# Reading a nanobody interface, side chain by side chain

A tryptophan on a helix, followed closely by a glycine-rich loop, marks this site on the 4'-phosphopantetheinyl transferase superfamily protein of Conchiformibius steedae. Every structure and binding effect described here is computed, and none is measured.

Target sequence: MIRGSTVDAYVAGRDCAKRYDETRLGGADAARLAKYPQLAQRDDWRVSRFLKQQQTDNGKPCSLSHSGGVALWVCGGEAVGADIEYLRPRNFSAWYGSGVIHAHEQAWLVQQKDVLTAYYAIWTLKEALIKALAWDFADLAAVGLRRVCGQWGLHGGGQAWQGGVWRLSADYVAACVWQGADNGMRWHGYGEWQGLTAQRLWYWDKV

Starting nanobody: EVQLVESGGGVVQPGGSLRLSCVASRIIVSTRNMAWYRQTPGNQRDWLATIFVGGFTMYADSVKGRFTVSRDNAKNTVYLQMNSLRPEDTALYYCRDATSNYWGQGTLVTVSS

Predicted starting complex, target first:
Amino acid sequence: MIRGSTVDAYVAGRDCAKRYDETRLGGADAARLAKYPQLAQRDDWRVSRFLKQQQTDNGKPCSLSHSGGVALWVCGGEAVGADIEYLRPRNFSAWYGSGVIHAHEQAWLVQQKDVLTAYYAIWTLKEALIKALAWDFADLAAVGLRRVCGQWGLHGGGQAWQGGVWRLSADYVAACVWQGADNGMRWHGYGEWQGLTAQRLWYWDKV
Amino acid sequence: EVQLVESGGGVVQPGGSLRLSCVASRIIVSTRNMAWYRQTPGNQRDWLATIFVGGFTMYADSVKGRFTVSRDNAKNTVYLQMNSLRPEDTALYYCRDATSNYWGQGTLVTVSS
Repeated sequence: MIRGSTVDAYVAGRDCAKRYDETRLGGADAARLAKYPQLAQRDDWRVSRFLKQQQTDNGKPCSLSHSGGVALWVCGGEAVGADIEYLRPRNFSAWYGSGVIHAHEQAWLVQQKDVLTAYYAIWTLKEALIKALAWDFADLAAVGLRRVCGQWGLHGGGQAWQGGVWRLSADYVAACVWQGADNGMRWHGYGEWQGLTAQRLWYWDKV
Repeated sequence: EVQLVESGGGVVQPGGSLRLSCVASRIIVSTRNMAWYRQTPGNQRDWLATIFVGGFTMYADSVKGRFTVSRDNAKNTVYLQMNSLRPEDTALYYCRDATSNYWGQGTLVTVSS
């Protein structure tokens, strides 16, 4: 069997909160709920744990993200990070010159026609990378899109990464980044997300 | 060699306030992404706040609304204003130049009645 051959992404929205089964929580989640019982009433907790409950724990790395009542659970490879964002109009001009955006990322952004989606792409890639590295927001500038030997690629922690950005609907984009899986992504939707067709906006191979 | 010297720690009652200072040498703080962390015994350092080169700030959820990071470029100093302090804020507080990955030695904050 080829190890780490595919990365799987799972998506569910608020309509799946009612399918949460508290009796099926894993040990760490059960302990957290015992410490913070109010979590059981939160939609983001319920939807995300529903997603985890649909999967067999096979020891693969996983990354959880949620935004606007939608949860994303991505598993596979030898390392993985994911971020989902609800698209809304924003003024990203304060980001320019902020110290978060690398000069290479600025150069990439000026080539893009859809400015809003391109800025969200850079943001979600950075969040996905810091999660994959178990880093924090102080390190946002140290990760992201880089141009090396004339090629664009994803970089963080002194390493190259595979991954990309997908549009999940008119309102959502997601970044997924990984190492150790060569067969790409599969997308799975539940409830109102059943039949999900994720549109690949950008993808970078390991360079 | 970069040096970051934290000060302003001490003992304070719950609900009180402290302002921590991080004075830098051999770097200019306005050209760096500067961050505050804290550490309790037996635990990893927790990120609290970052002020980026352009002045953009970010905070950990545990301190958002209570802590404010700022800088004074004339004094080459980064501050952490801590309000509404709680016993769980008791920790050793560190300043970090995240651009170059240099750390200060820390200043102790104790919140107790």

Numbering is sequential along each chain and follows no antibody scheme. The target presents two main stretches: A94 to V100, which includes that tryptophan, W95, and D136 to A141, which mixes aspartates with nonpolar residues. The binder meets them with its three CDR loops and framework residues Y37 and W47. The starting nanobody is our first lead.

## Around target G99 and V100

What happens with N33F/F56Y, in the binder's CDR1 and CDR2?

Prediction: The mutant ranks far worse than the current lead. Binder N33 hydrogen-bonds to the backbone of target G99, while binder F56 grazes target W95, S98 and V100. Phenylalanine cannot make that side-chain bond, but the mutant has no reliable pose to inspect, and either substitution could be responsible.

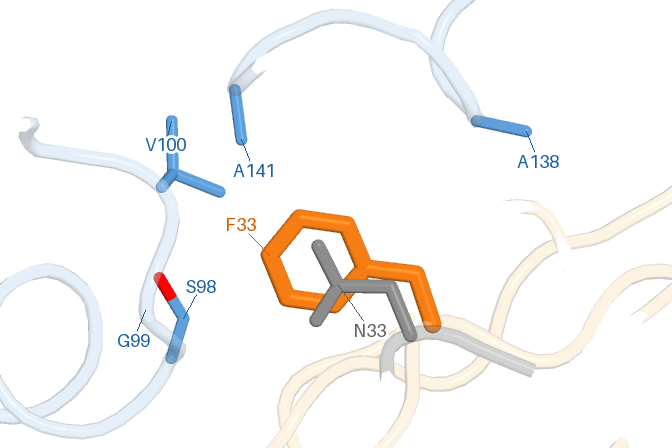
N33F near target G99, V100 and A138, with the old side chain gray, the new one orange and target residues blue. Dashes in these pictures mark polar contacts in a single prediction; a bond that most other predictions lack is treated as absent in the text.

What if F52W enlarges an aromatic ring in CDR2?

Prediction: The substitution is predicted to be deleterious, so the lead stays. Phenylalanine rests against target V100. Tryptophan also reaches target G99, F137 and L140, and binder F56 settles against target S98. These added contacts do not explain the worse ranking.

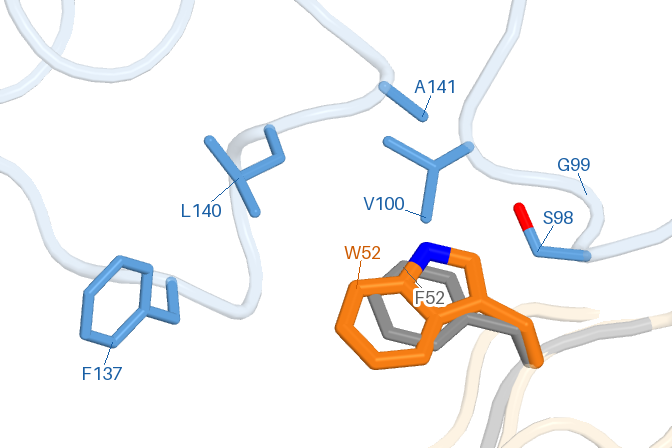
F52W beside target G99, V100, F137 and L140.

## Facing target A138 and D139

How does T50W/R96H fare, changing CDR2 and CDR3 together?

Prediction: By the model, this mutant is far less likely to bind. In the current lead, binder T50 sits against target A138, and binder R96 forms a salt bridge with target D139. The mutant cannot be placed with confidence. Tryptophan may crowd the alanine, and a mostly neutral histidine probably cannot replace arginine's charge or reach.

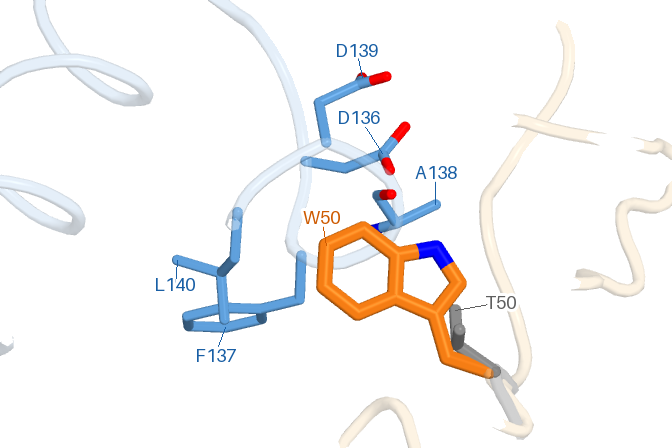
T50W, overlaid on the earlier design's pose, near target F137, A138 and D139.

## CDR2 across the two stretches

What follows from S30K/V53K/G54F, which adds lysines to CDR1 and CDR2 and a ring to CDR2?

Prediction: The trio is predicted to destabilize the complex greatly. Binder S30 has no lasting contact, whereas V53 and G54 both make backbone hydrogen bonds with the backbone of target S98. The new side chains may obstruct that close approach, though no dependable pose emerges to show it.

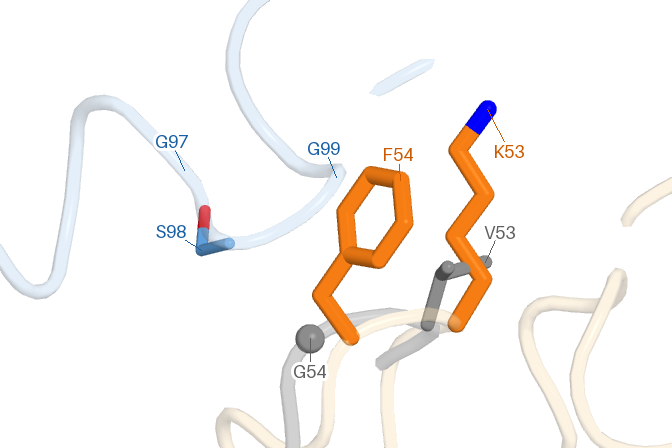
V53K and G54F beside target G97, S98 and G99.

Suppose F52Q/V53H makes CDR2 more polar. Which way does the ranking move?

Prediction: It ranks far worse. The lead has binder F52 against target V100 and binder V53 bonded to target S98, while the mutant's placement is uncertain. Glutamine may cover the nonpolar valine poorly, but its effect cannot be separated from the histidine's.

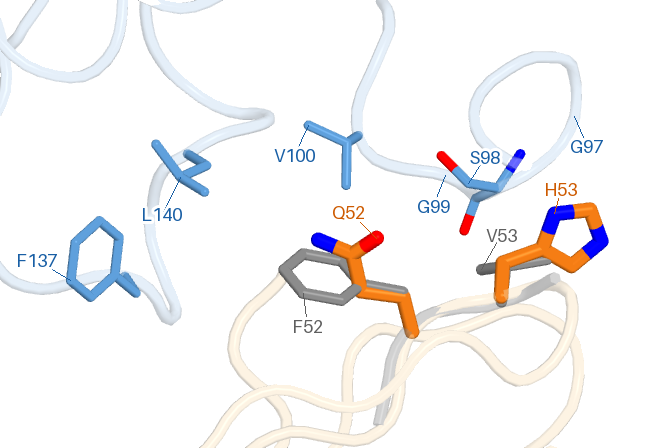
F52Q/V53H, overlaid on the earlier design's pose, near target S98, G99 and V100.

What does removing one methyl group from CDR2, with T50S, do?

Prediction: T50S is predicted to be beneficial, and this mutant becomes the current lead. Threonine presses against target A138, whereas serine only brushes it. The smaller side chain keeps the hydroxyl and may give the surfaces more room to settle together.

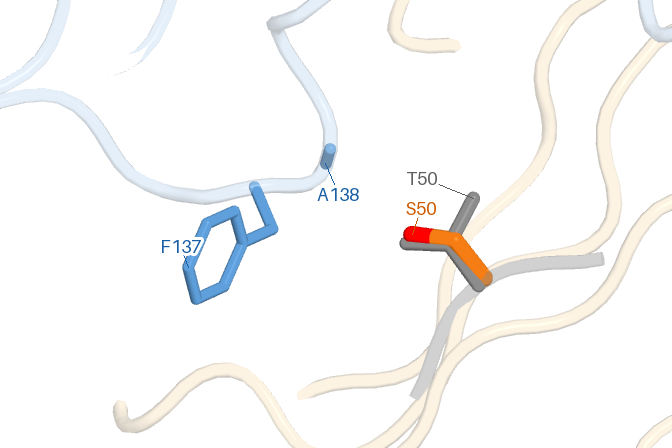
T50S beside target F137 and A138.

On this new lead, what comes of G54L in CDR2?

Prediction: The mutant is far less likely to bind, by the model. Binder G54 shares a backbone hydrogen bond with target S98, and with leucine no convincing arrangement appears. A branched, nonpolar side chain may fit badly beside the polar backbone of the target loop.

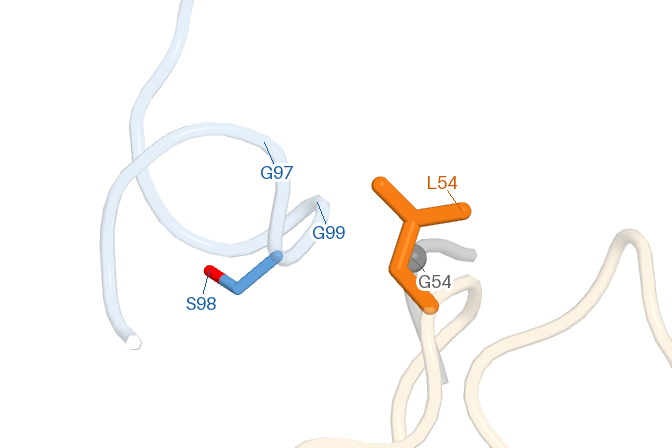
G54L next to target G97, S98 and G99.

And what about proline in CDR2, with F52P?

Prediction: It is predicted to be very harmful. The lead's F52 ring lies against target V100, but the mutant has no trustworthy pose. Proline offers less nonpolar surface, lacks a backbone NH and restricts the chain, so it may disturb both packing and loop shape.

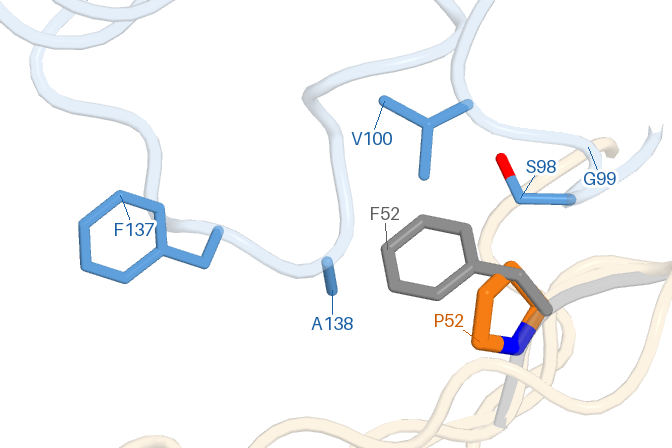
F52P, overlaid on the earlier design's pose, near target G99, V100 and F137.

## Near the target's aromatic residues

How does the interface respond to A35E/F56H, in CDR1 and CDR2?

Prediction: The pair ranks far worse than the current lead. In that lead, binder A35 skims target A138, and binder F56 now nestles against target W95, S98 and V100. The mutant's contacts cannot be read reliably. Burying a charge near the target's acidic stretch could be costly, as could making the ring more polar.

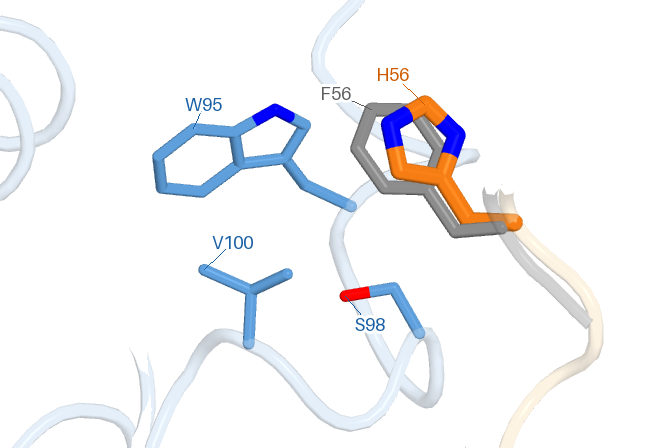
F56H, overlaid on the earlier design's pose, beside target W95, S98 and V100.

What about more bulk in the same two loops, through N33Y/A35I/M58Y?

Prediction: These substitutions are predicted to destabilize the complex severely. In the current lead, binder N33 only lightly meets target G99 and A141, as binder A35 does target A138. Binder M58 lies against target W123, F137 and L140. A flexible methionine may suit that patch better than a rigid ring, but with three changes and no clear pose, the cause stays open.

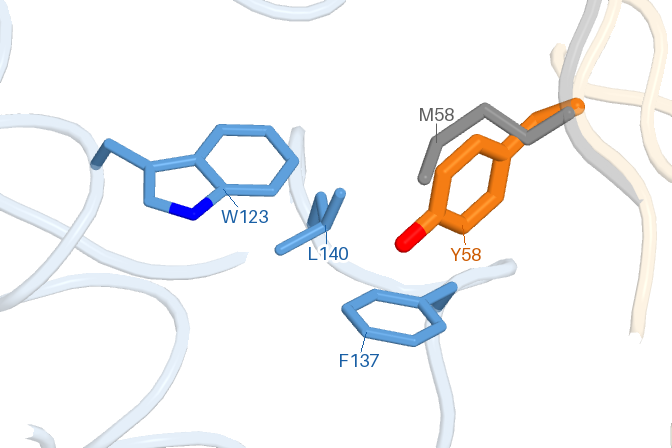
M58Y, overlaid on the earlier design's pose, near target W123, F137 and L140.

What happens when F52W/V53L/F56L redistributes bulk within CDR2?

Prediction: By the model, the mutant is more likely to bind, and all three substitutions join T50S in the current lead. Binder F52 packed against target V100, and W52 adds target S98, G99, A138, L140 and A141. Where binder V53 had come to graze target S98 and G99, L53 packs against S98 and shares a backbone hydrogen bond with it. Binder L56 keeps target W95 and S98 but lets go of V100. Elsewhere, binder N33 gains a hydrogen bond to the backbone of target A138, and binder G54 loses its bond to target S98.

Recall that F52W alone ranks worse on the starting nanobody. The smaller residues at binder positions 50 and 56 may make room for tryptophan, though no mutant isolates that effect.

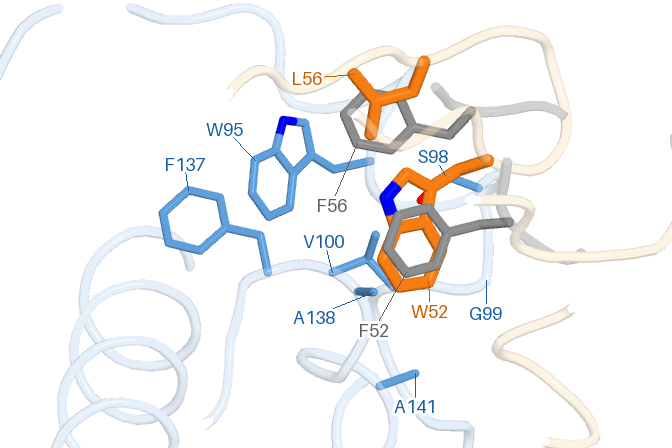
F52W and F56L with target W95, S98, V100 and A138.

## CDR3 and the tip of CDR2

What should we expect from L53M/R96H, in CDR2 and CDR3?

Prediction: The pair is predicted to be strongly deleterious. The lead holds target S98 through binder L53 and target D139 through binder R96, while the mutant finds no assured placement. Both mutants containing R96H rank far worse, which suggests that the salt bridge matters, although each carries a second substitution.

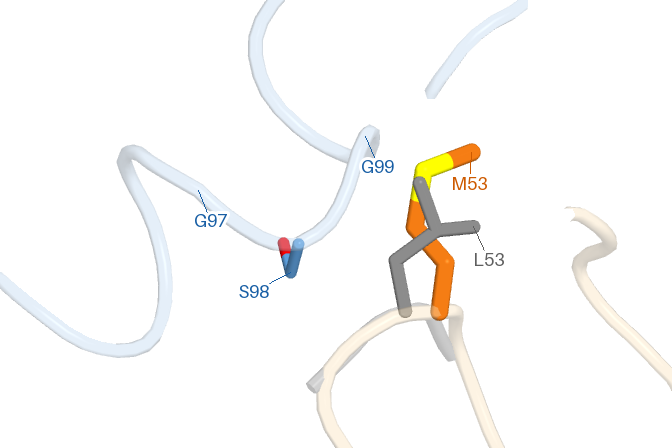
L53M, overlaid on the earlier design's pose, beside target G97, S98 and G99.

What if A98W puts a large ring into the binder's CDR3?

Prediction: This mutant ranks far worse. The methyl group of binder A98 fits against target A138, and the tryptophan version yields no credible pose. Two alanines in contact probably leave too little space for an indole.

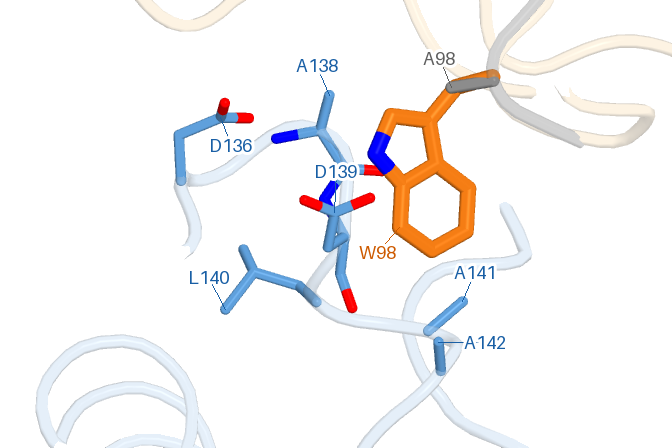
A98W, overlaid on the earlier design's pose, near target A138, D139 and A141.

What does removing a CDR2 side chain, with L56G, do?

Prediction: L56G is predicted to be very harmful, so leucine stays. Leucine leans on target W95 and S98, while glycine scarcely reaches S98. Binder G54 regains its backbone bond to target S98, but binder N33 loses its bond to target A138, and binder W52 stops packing against target S98 and A138. The leucine therefore seems to support contacts beyond its own.

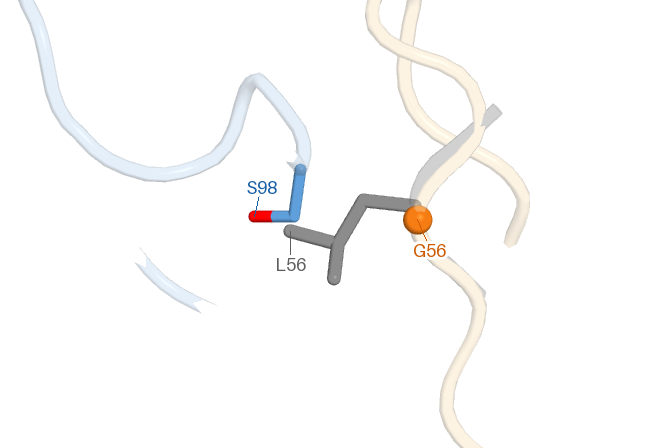
L56G beside target S98, with the old binder overlaid on the new pose.

How does G54Q/S100E fare, with an amide in CDR2 and an acid in CDR3?

Prediction: The pair is predicted to stabilize the complex, and the mutant becomes the current lead. Binder G54 has no lasting contact in the preceding lead, whereas Q54 rests against target G97. Binder position 100 makes no persistent contact as either serine or glutamate. Glutamine's polar tip may suit this loop better than leucine does, but the backgrounds differ, and S100E could contribute indirectly.

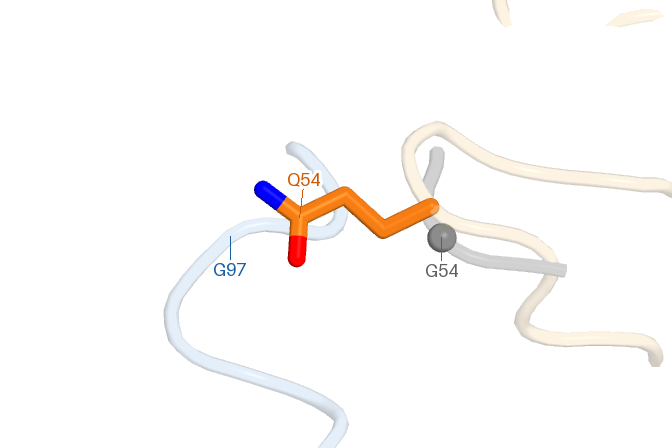
G54Q beside target G97.

## The whole interface

The best design carries T50S/F52W/V53L/G54Q/F56L/S100E. It ranks far better than the start, and its interface is predicted with confidence.

Final sequence: EVQLVESGGGVVQPGGSLRLSCVASRIIVSTRNMAWYRQTPGNQRDWLASIWLQGLTMYADSVKGRFTVSRDNAKNTVYLQMNSLRPEDTALYYCRDATENYWGQGTLVTVSS

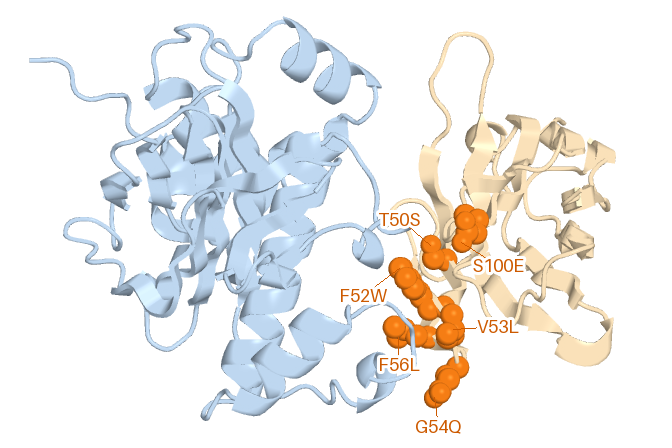
The final complex, with the target pale blue, the binder pale orange and side chains that differ from the start as orange spheres.

So what does this target want? Along its glycine-rich loop, the predictions favor a closely fitted CDR2. Binder W52 spans both target stretches, in company with L53, whose backbone bonds to target S98, and L56, whose nonpolar side chain meets target W95. Binder Q54 adds contact with target G97.

Along the acidic stretch, the favored design keeps positively charged binder R96 opposite target D139 and a hydrogen bond from binder Y37 to target D136. Binder W47 covers target D136 and F137, and flexible binder M58 covers target F137 and L140. Around target A138, the predictions favor compact binder residues: S50, A98 and the hydrogen-bonding N33.

In the binder, the predictions disfavor proline at 52, leucine at 54, glycine at 56 and tryptophan at 98. Less directly, they argue against large rings at 33 or 50 and against giving up R96. They favor W52 only alongside changed neighbors, so a side chain is best judged together with those around it.